# Designing a nanobody against Gp437

Target, Gp437: MHYEETKKDLFTLPTDYVLAHCIATDARMGAGIAVEFAKRYGGLRPKLQNMDLAIGDVILYKKNILTHQVLNLITKKYSTGKPTRDSFNQTILNLKKVVLENNIKKIGMPLIGSGLDRLSWSESRNFIQETFKDIDVEIIVCKL

Starting nanobody, numbered sequentially like the target: EVQLVESGGGLVQAGGSLRLSCVASGIIISDNIMAWYRQPPGNERDWVATIFQSITLYADSVKGRFTVSRDNAKNTLYLQMNSLEPEDTATYYCWDRANKIWGQGTLVTVSS

Structure prediction before any mutation:
């Protein structure tokens, strides 16, 4: 695994990076970086809202070859709520399974689980690094 | 057809130990995210432990006392339960995340 944190706009990564972000089962995508994902990837929000989503689900979305693929990490029940450490960690394990199943080699993400979700970034980072340490993947965490 | 069959439950004194087994058919346990849940009498199912590849996760209430493991040759998931407390009394279920399949459960009763 290659892991990097950098000061960069996530959406400026090359399009061969699959972008990951956390959302709730209701897929409202009305706050934080989820607003940008809903705006930039038309069809994403209605597709997710038409699914029976559960905490721990990881949904890969492909609009077309000209845009990033998106990994939607379902870490909480309601958009107004917060994930638990357990729900976040179980979702990260499922992310690893989806990454392996889809042969994903390059992932970009924000500081997932922090900010509005109020999880410790150092704990989230440590779990992400431990989870992916034995697979051939590049992870770039983009912060502004 | 995916089937999960738990065994090893029973009556045990507080402070004692039990080892639960979950034999799987129709899936390869080593390729899947597998978990243990428990349902105390009159309550909802609670997450206990998860295993995928080399990673294990535990609920705070069982950390240091319970160990999840697997035997790939037997396609069997285990839960080693030590230092059992009456609060551990529950029906224990194994769970396959990919297929969202539960076993039938095995009852563990911890007497004080």
């Amino acid at each position: 695994m290659h892991y990097e944190e950098t000061k960069k706009d996530l959406f400026t990564l090359p399009t061969d990076y699959v972008l990951a972000h956390c959302i709730a089962t209701d897929a409202r995508m009305g706050a934080g970086i989820a607003v940008e994902f809903a705006k930039r990837y038309g069809g994403l929000r209605p597709k997710l809202q038409n699914m029976d989503l559960a905490i721990g689900d990881v949904i890969l979305y492909k609009k077309n070859i000209l845009t990033h693929q998106v990994l939607n990490l379902i870490t909480k029940k309601y958009s107004t709520g917060k994930p638990t450490r357990d729900s976040f960690n179980q979702t990260i394990l499922n992310l690893k399974k989806v990454v392996l199943e889809n042969n994903i080699k390059k992932i970009g993400m924000p500081l997932i689980g922090s900010g509005l979700d109020r999880l410790s970034w150092s704990e989230s980072r440590n779990f992400i690094q431990e989870t992916f340490k034995d697979i051939d993947v590049e992870i770039i965490v983009c912060k502004l | 057809e995916v089937q999960l069959v738990e065994s090893g439950g029973g009556l045990v004194q507080a402070g004692g130990s039990l080892r639960l087994s979950c034999v799987a058919s129709g899936i390869i346990i080593s390729d899947n995210i597998m978990a243990w849940y428990r349902q105390p009498p009159g309550n909802e199912r609670d997450w206990v432990a998860t295993i995928f590849q080399s990673i294990t996760l535990y609920a705070d209430s069982v950390k240091g006392r319970f160990t999840v493991s697997r035997d790939n040759a037997k396609n069997t998931l285990y839960l080693q339960m030590n230092s059992l407390e009456p609060e551990d009394t529950a029906t224990y279920y194994c769970w396959d995340r990919a297929n969202k399949i539960w076993g039938q459960g095995t009852l563990v009763t911890v007497s004080s």

All structures and outcomes here were computed, and no affinity was measured.

## The CDR loops and the target's helices and strand

The first variant, I55H/R97Q, had higher predicted affinity than the start. In CDR2, histidine kept isoleucine's packing against target L93 and T131, lost target F127 and added a hydrogen bond to target K96. In CDR3, glutamine replaced the salt bridge to target D57 with a hydrogen bond. A ring that can both pack and hydrogen-bond plausibly suited position 55, although neither mutation was tested alone. This variant became the incumbent, the design on which further mutations were made.

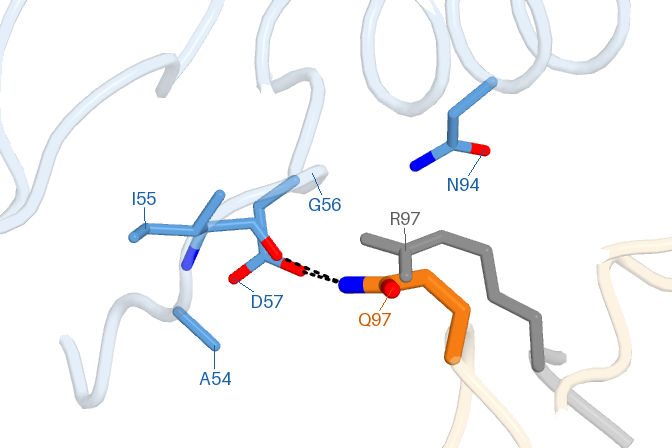
R97Q beside target I55, G56 and D57, with the old side chain gray, the new one orange and target residues blue. Dashes in these pictures mark polar contacts in a single prediction; the text counts only contacts that most of the models share.

With F52L/L57I, both in CDR2, the modelled interaction got far weaker. Binder F52 had lain against target L93, K96 and K97, and binder L57 against target N89, Q90, L93 and F127. The variant could not be placed reliably, so poorer packing from the lost ring or altered branching was only an inference. The incumbent stayed.

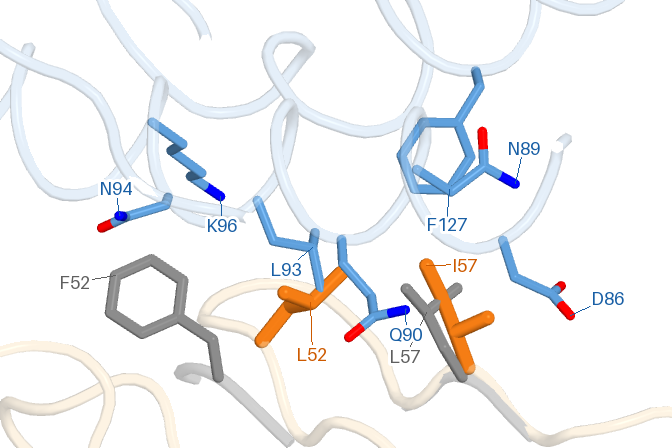
L57I and F52L laid onto the incumbent's pose, near target Q90, L93, K96 and F127.

N32Y/Q97F lowered predicted affinity sharply and was discarded. In CDR1, tyrosine lost asparagine's contact with target K97. Phenylalanine rested against target Q90, giving up glutamine's hydrogen bonds to target D57 and the target I55 backbone. Its nonpolar ring was probably a poor match for those polar partners.

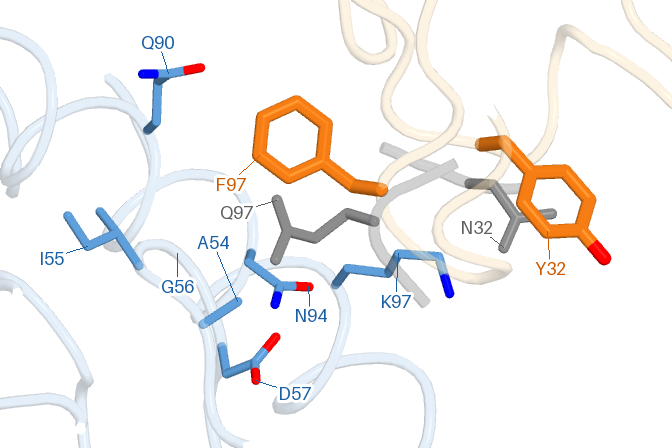
Q97F and N32Y with target I55, D57, Q90 and K97.

D31M/Q97T left the modelled interaction about unchanged, and the incumbent was retained. Methionine in CDR1 only grazed target K97, as aspartate had. The shorter threonine made no lasting contact, losing glutamine's hold on target I55, G56 and D57. The contacts did not explain why this cost so little.

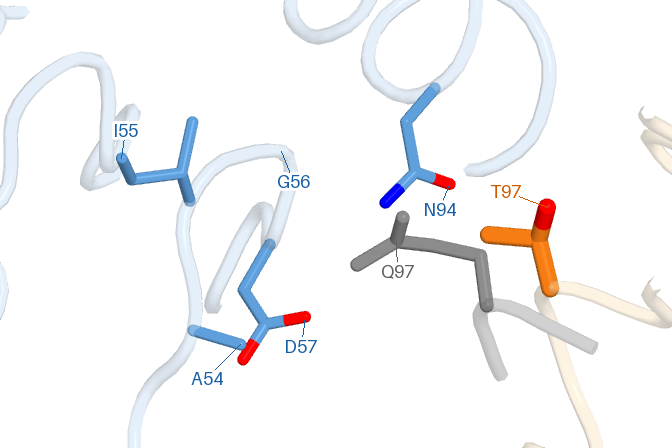
Q97T beside target I55, G56 and D57.

Predicted affinity was much lower for T50Y/L57W/A98D, which was dropped. In the incumbent, binder T50 skimmed target Q90 and L93, where binder L57 also packed, while A98 in CDR3 brushed target K97. No dependable binding geometry emerged for the variant. Two bulky aromatics in CDR2 may have crowded the same stretch of helix.

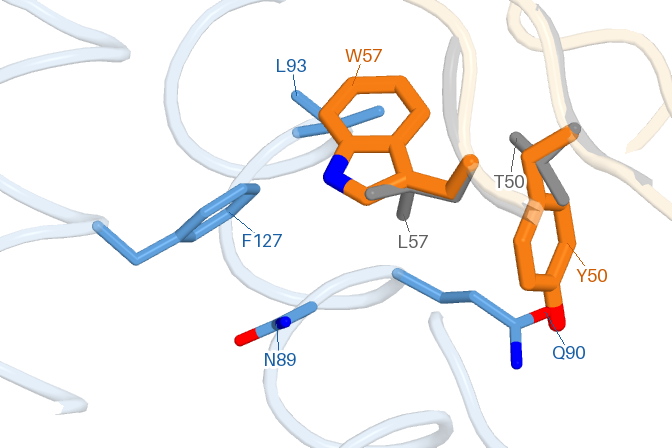
L57W and T50Y laid onto the incumbent's pose, with target N89, Q90, L93 and F127.

H55F/L57F/Q97N made the modelled interaction far weaker. Binder F55 still touched target L93 but lost target T131 and the hydrogen bond to target K96. Binder F57 exchanged target F127 for D86, while binder N97 kept a hydrogen bond to target D57. The nanobody shifted, bringing its framework to target K77, perhaps because the new rings fitted poorly in the old orientation. The incumbent stood.

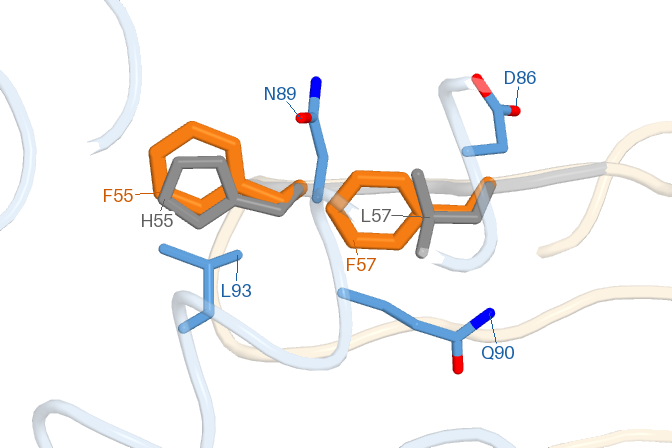
L57F and H55F near target D86, N89, Q90 and L93, with the old binder laid onto the new pose.

## Around CDR3 and the target's aspartates

Q97R/N99T/K100R, all in CDR3, raised predicted affinity. Binder R97 restored the salt bridge to target D57 and the packing against target N94. Binder R100 kept lysine's salt bridge to target D57 and also reached target D52, pairing with its charge and hydrogen-bonding to its backbone. Position 99 stayed out of steady contact. Arginine's broad, positively charged tip probably suited this acidic patch, and all three mutations entered the incumbent.

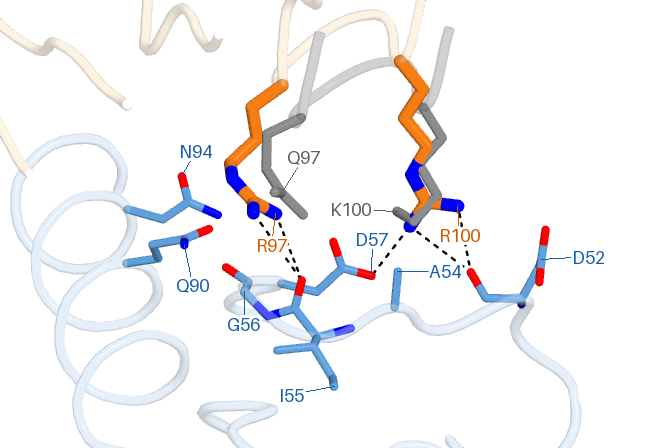
Q97R and K100R with target D52, G56, D57 and N94.

After I33V/L57R/R97S, the modelled interaction was much weaker, and the incumbent remained. The variant had no trustworthy placement. Valine shortened a CDR1 side chain that had packed against target N94 and K97, serine could not reproduce the salt bridge to target D57, and arginine put a charge where leucine had met hydrophobic target L93 and F127. Any of these could have hurt.

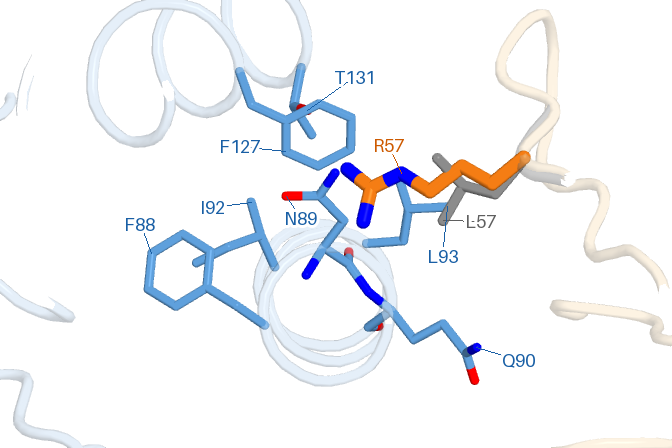
L57R laid onto the incumbent's pose, among target N89, Q90, L93 and F127.

I33R/R97K gave far lower predicted affinity and was set aside. Its contacts could not be assigned with confidence. Arginine at binder position 33 might have been repelled by target K97, against which isoleucine had packed. Lysine preserved the charge facing target D57, but offered fewer hydrogen-bond donors than arginine.

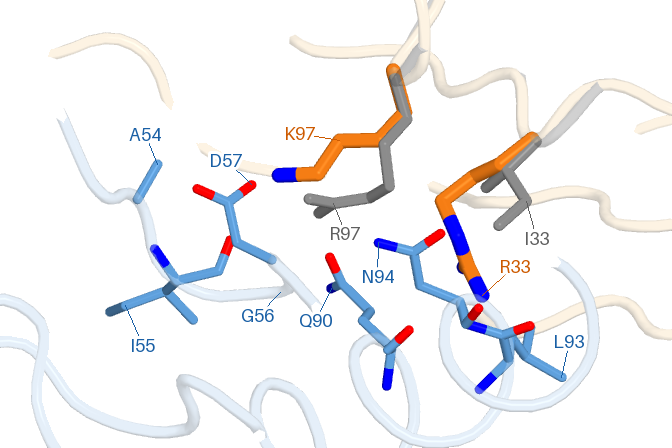
R97K and I33R laid onto the incumbent's pose, near target G56, D57, L93 and N94.

The modelled interaction weakened greatly with F52D/H55N/R97N, leaving the incumbent in place. The mutations removed the ring lying against target K96 and K97, the ring against target L93 and T131, and a charge paired with target D57. Short polar replacements presumably could not cover that surface, although the variant's position was too uncertain to tell.

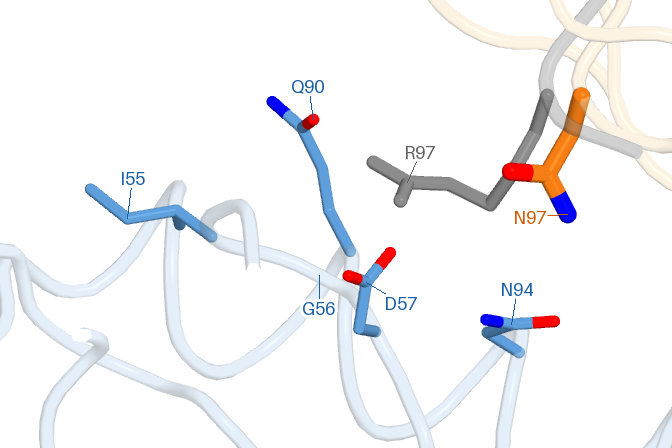
R97N laid onto the incumbent's pose, beside target G56, D57 and N94.

## In and around the CDR1 and CDR2 surface

M34L/A59I made the modelled interaction stronger. Neither position 34 in CDR1 nor position 59 in CDR2 touched the target consistently, before or after, so direct contacts did not explain the gain. Binder H55 did acquire a hydrogen bond to the backbone of target T131, suggesting a subtle adjustment of the loop. Both mutations were carried forward.

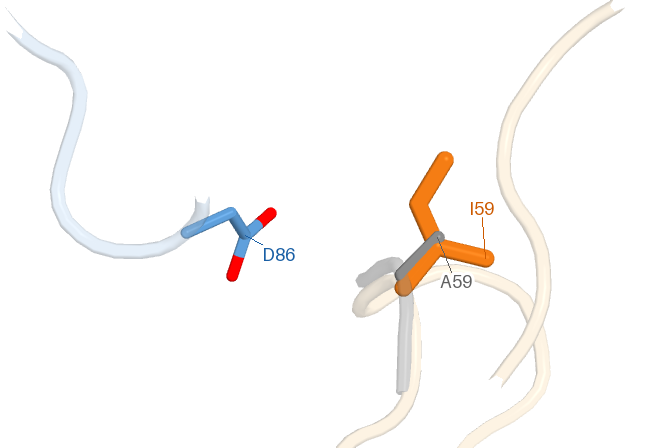
A59I with target D86.

For I33Q/T50L/L57I, predicted affinity was far lower, and the variant was rejected. The nanobody sat in a different orientation. Binder Q33 hydrogen-bonded to target N94 instead of packing against N94 and K97, binder L50 met target I55, and binder I57 lay on target D86 and Q90, away from L93 and F127. The new contacts apparently did not compensate for the lost packing.

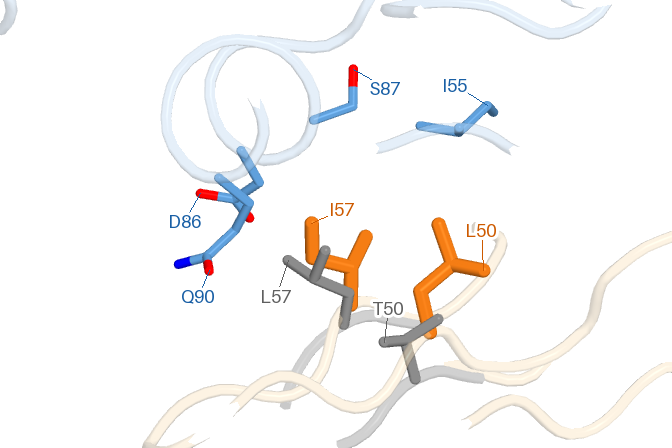
L57I and T50L near target I55, D86 and Q90, with the old binder laid onto the new pose.

D31K/H55I/R97Q weakened the modelled interaction and was not kept. Binder position 31 still only brushed target K97. Isoleucine regained target F127 but lost histidine's hydrogen bonds to target K96 and T131. Glutamine lost touch with target G56 and D57, which it had reached in the first variant. Missing polar interactions in both loops were the likely cost.

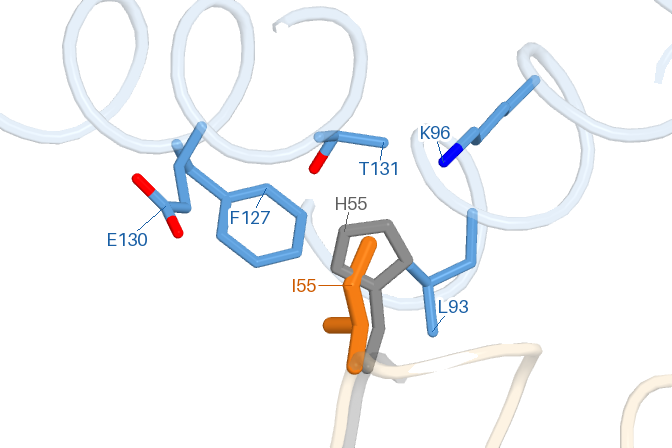
H55I among target L93, K96, F127 and T131.

N32W/I33M/H55S brought a large drop in predicted affinity, so the incumbent held. Tryptophan lost asparagine's light contact with target K97, while methionine kept isoleucine's partners and added target L93. Serine retained only target L93, without histidine's hydrogen bonds or packing against target T131. That loss may have outweighed the added packing, although the mutations were not separated.

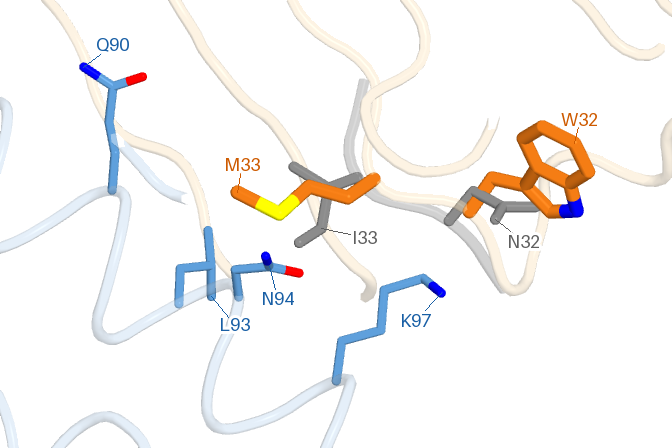
I33M and N32W with target Q90, L93, N94 and K97.

With I33T/R97Q, the modelled interaction became far weaker, and the incumbent was unchanged. No reliable arrangement of the complex was found. Threonine put a smaller, polar group where isoleucine had met target N94 and K97, and glutamine removed a charge facing target D57. Because D31K/H55I/R97Q had suffered less, I33T probably contributed.

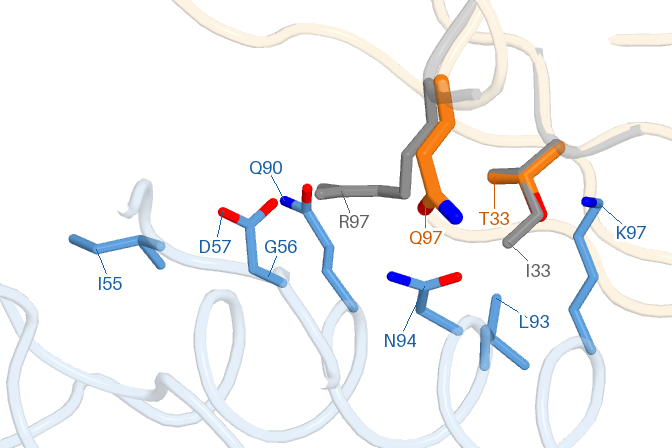
R97Q and I33T laid onto the incumbent's pose, near target G56, D57, N94 and K97.

## The whole interface

The best design carried M34L/I55H/A59I/N99T/K100R relative to the start. Its predicted affinity was far higher, and its interface was modelled with confidence.

Final sequence: EVQLVESGGGLVQAGGSLRLSCVASGIIISDNILAWYRQPPGNERDWVATIFQSHTLYIDSVKGRFTVSRDNAKNTLYLQMNSLEPEDTATYYCWDRATRIWGQGTLVTVSS

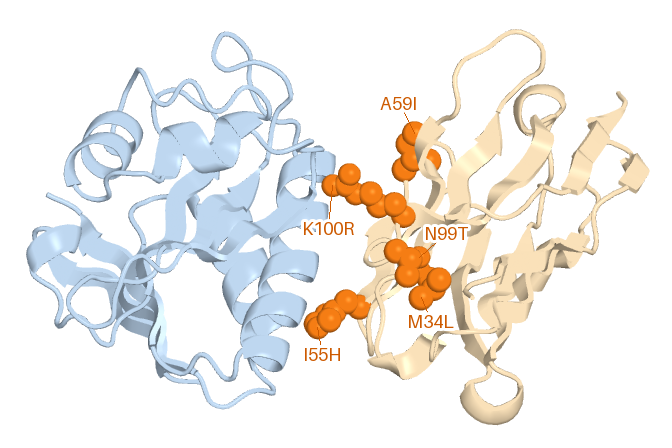
The final complex, with the target pale blue, the binder pale orange and side chains that differ from the start as orange spheres.

Against the target's helices, the predictions favored hydrophobic packing edged with hydrogen bonds. Binder I33 lay against target N94 and K97, aromatic binder F52 against target K96 and K97, and binder L57 against target N89, Q90, L93 and F127. Framework W47 covered target D86 and Q90, and binder Q53 hydrogen-bonded to target K96. At binder position 55, the preferred designs had histidine, which combined packing with hydrogen bonds to target K96 and T131.

Opposite target D52 and D57, the predictions favored long, positive hydrogen-bond donors, namely binder R97 and R100, although glutamine and threonine were tolerated at position 97 in some combinations. Binder L34 and I59 helped as a pair, apparently indirectly.

The predictions argued against replacing binder I33, F52 or L57, even conservatively, against giving up binder H55, and against adding bulk at binder positions 32 and 50. Those mutations always came with others, so each warning rests on a pattern across variants rather than an isolated effect.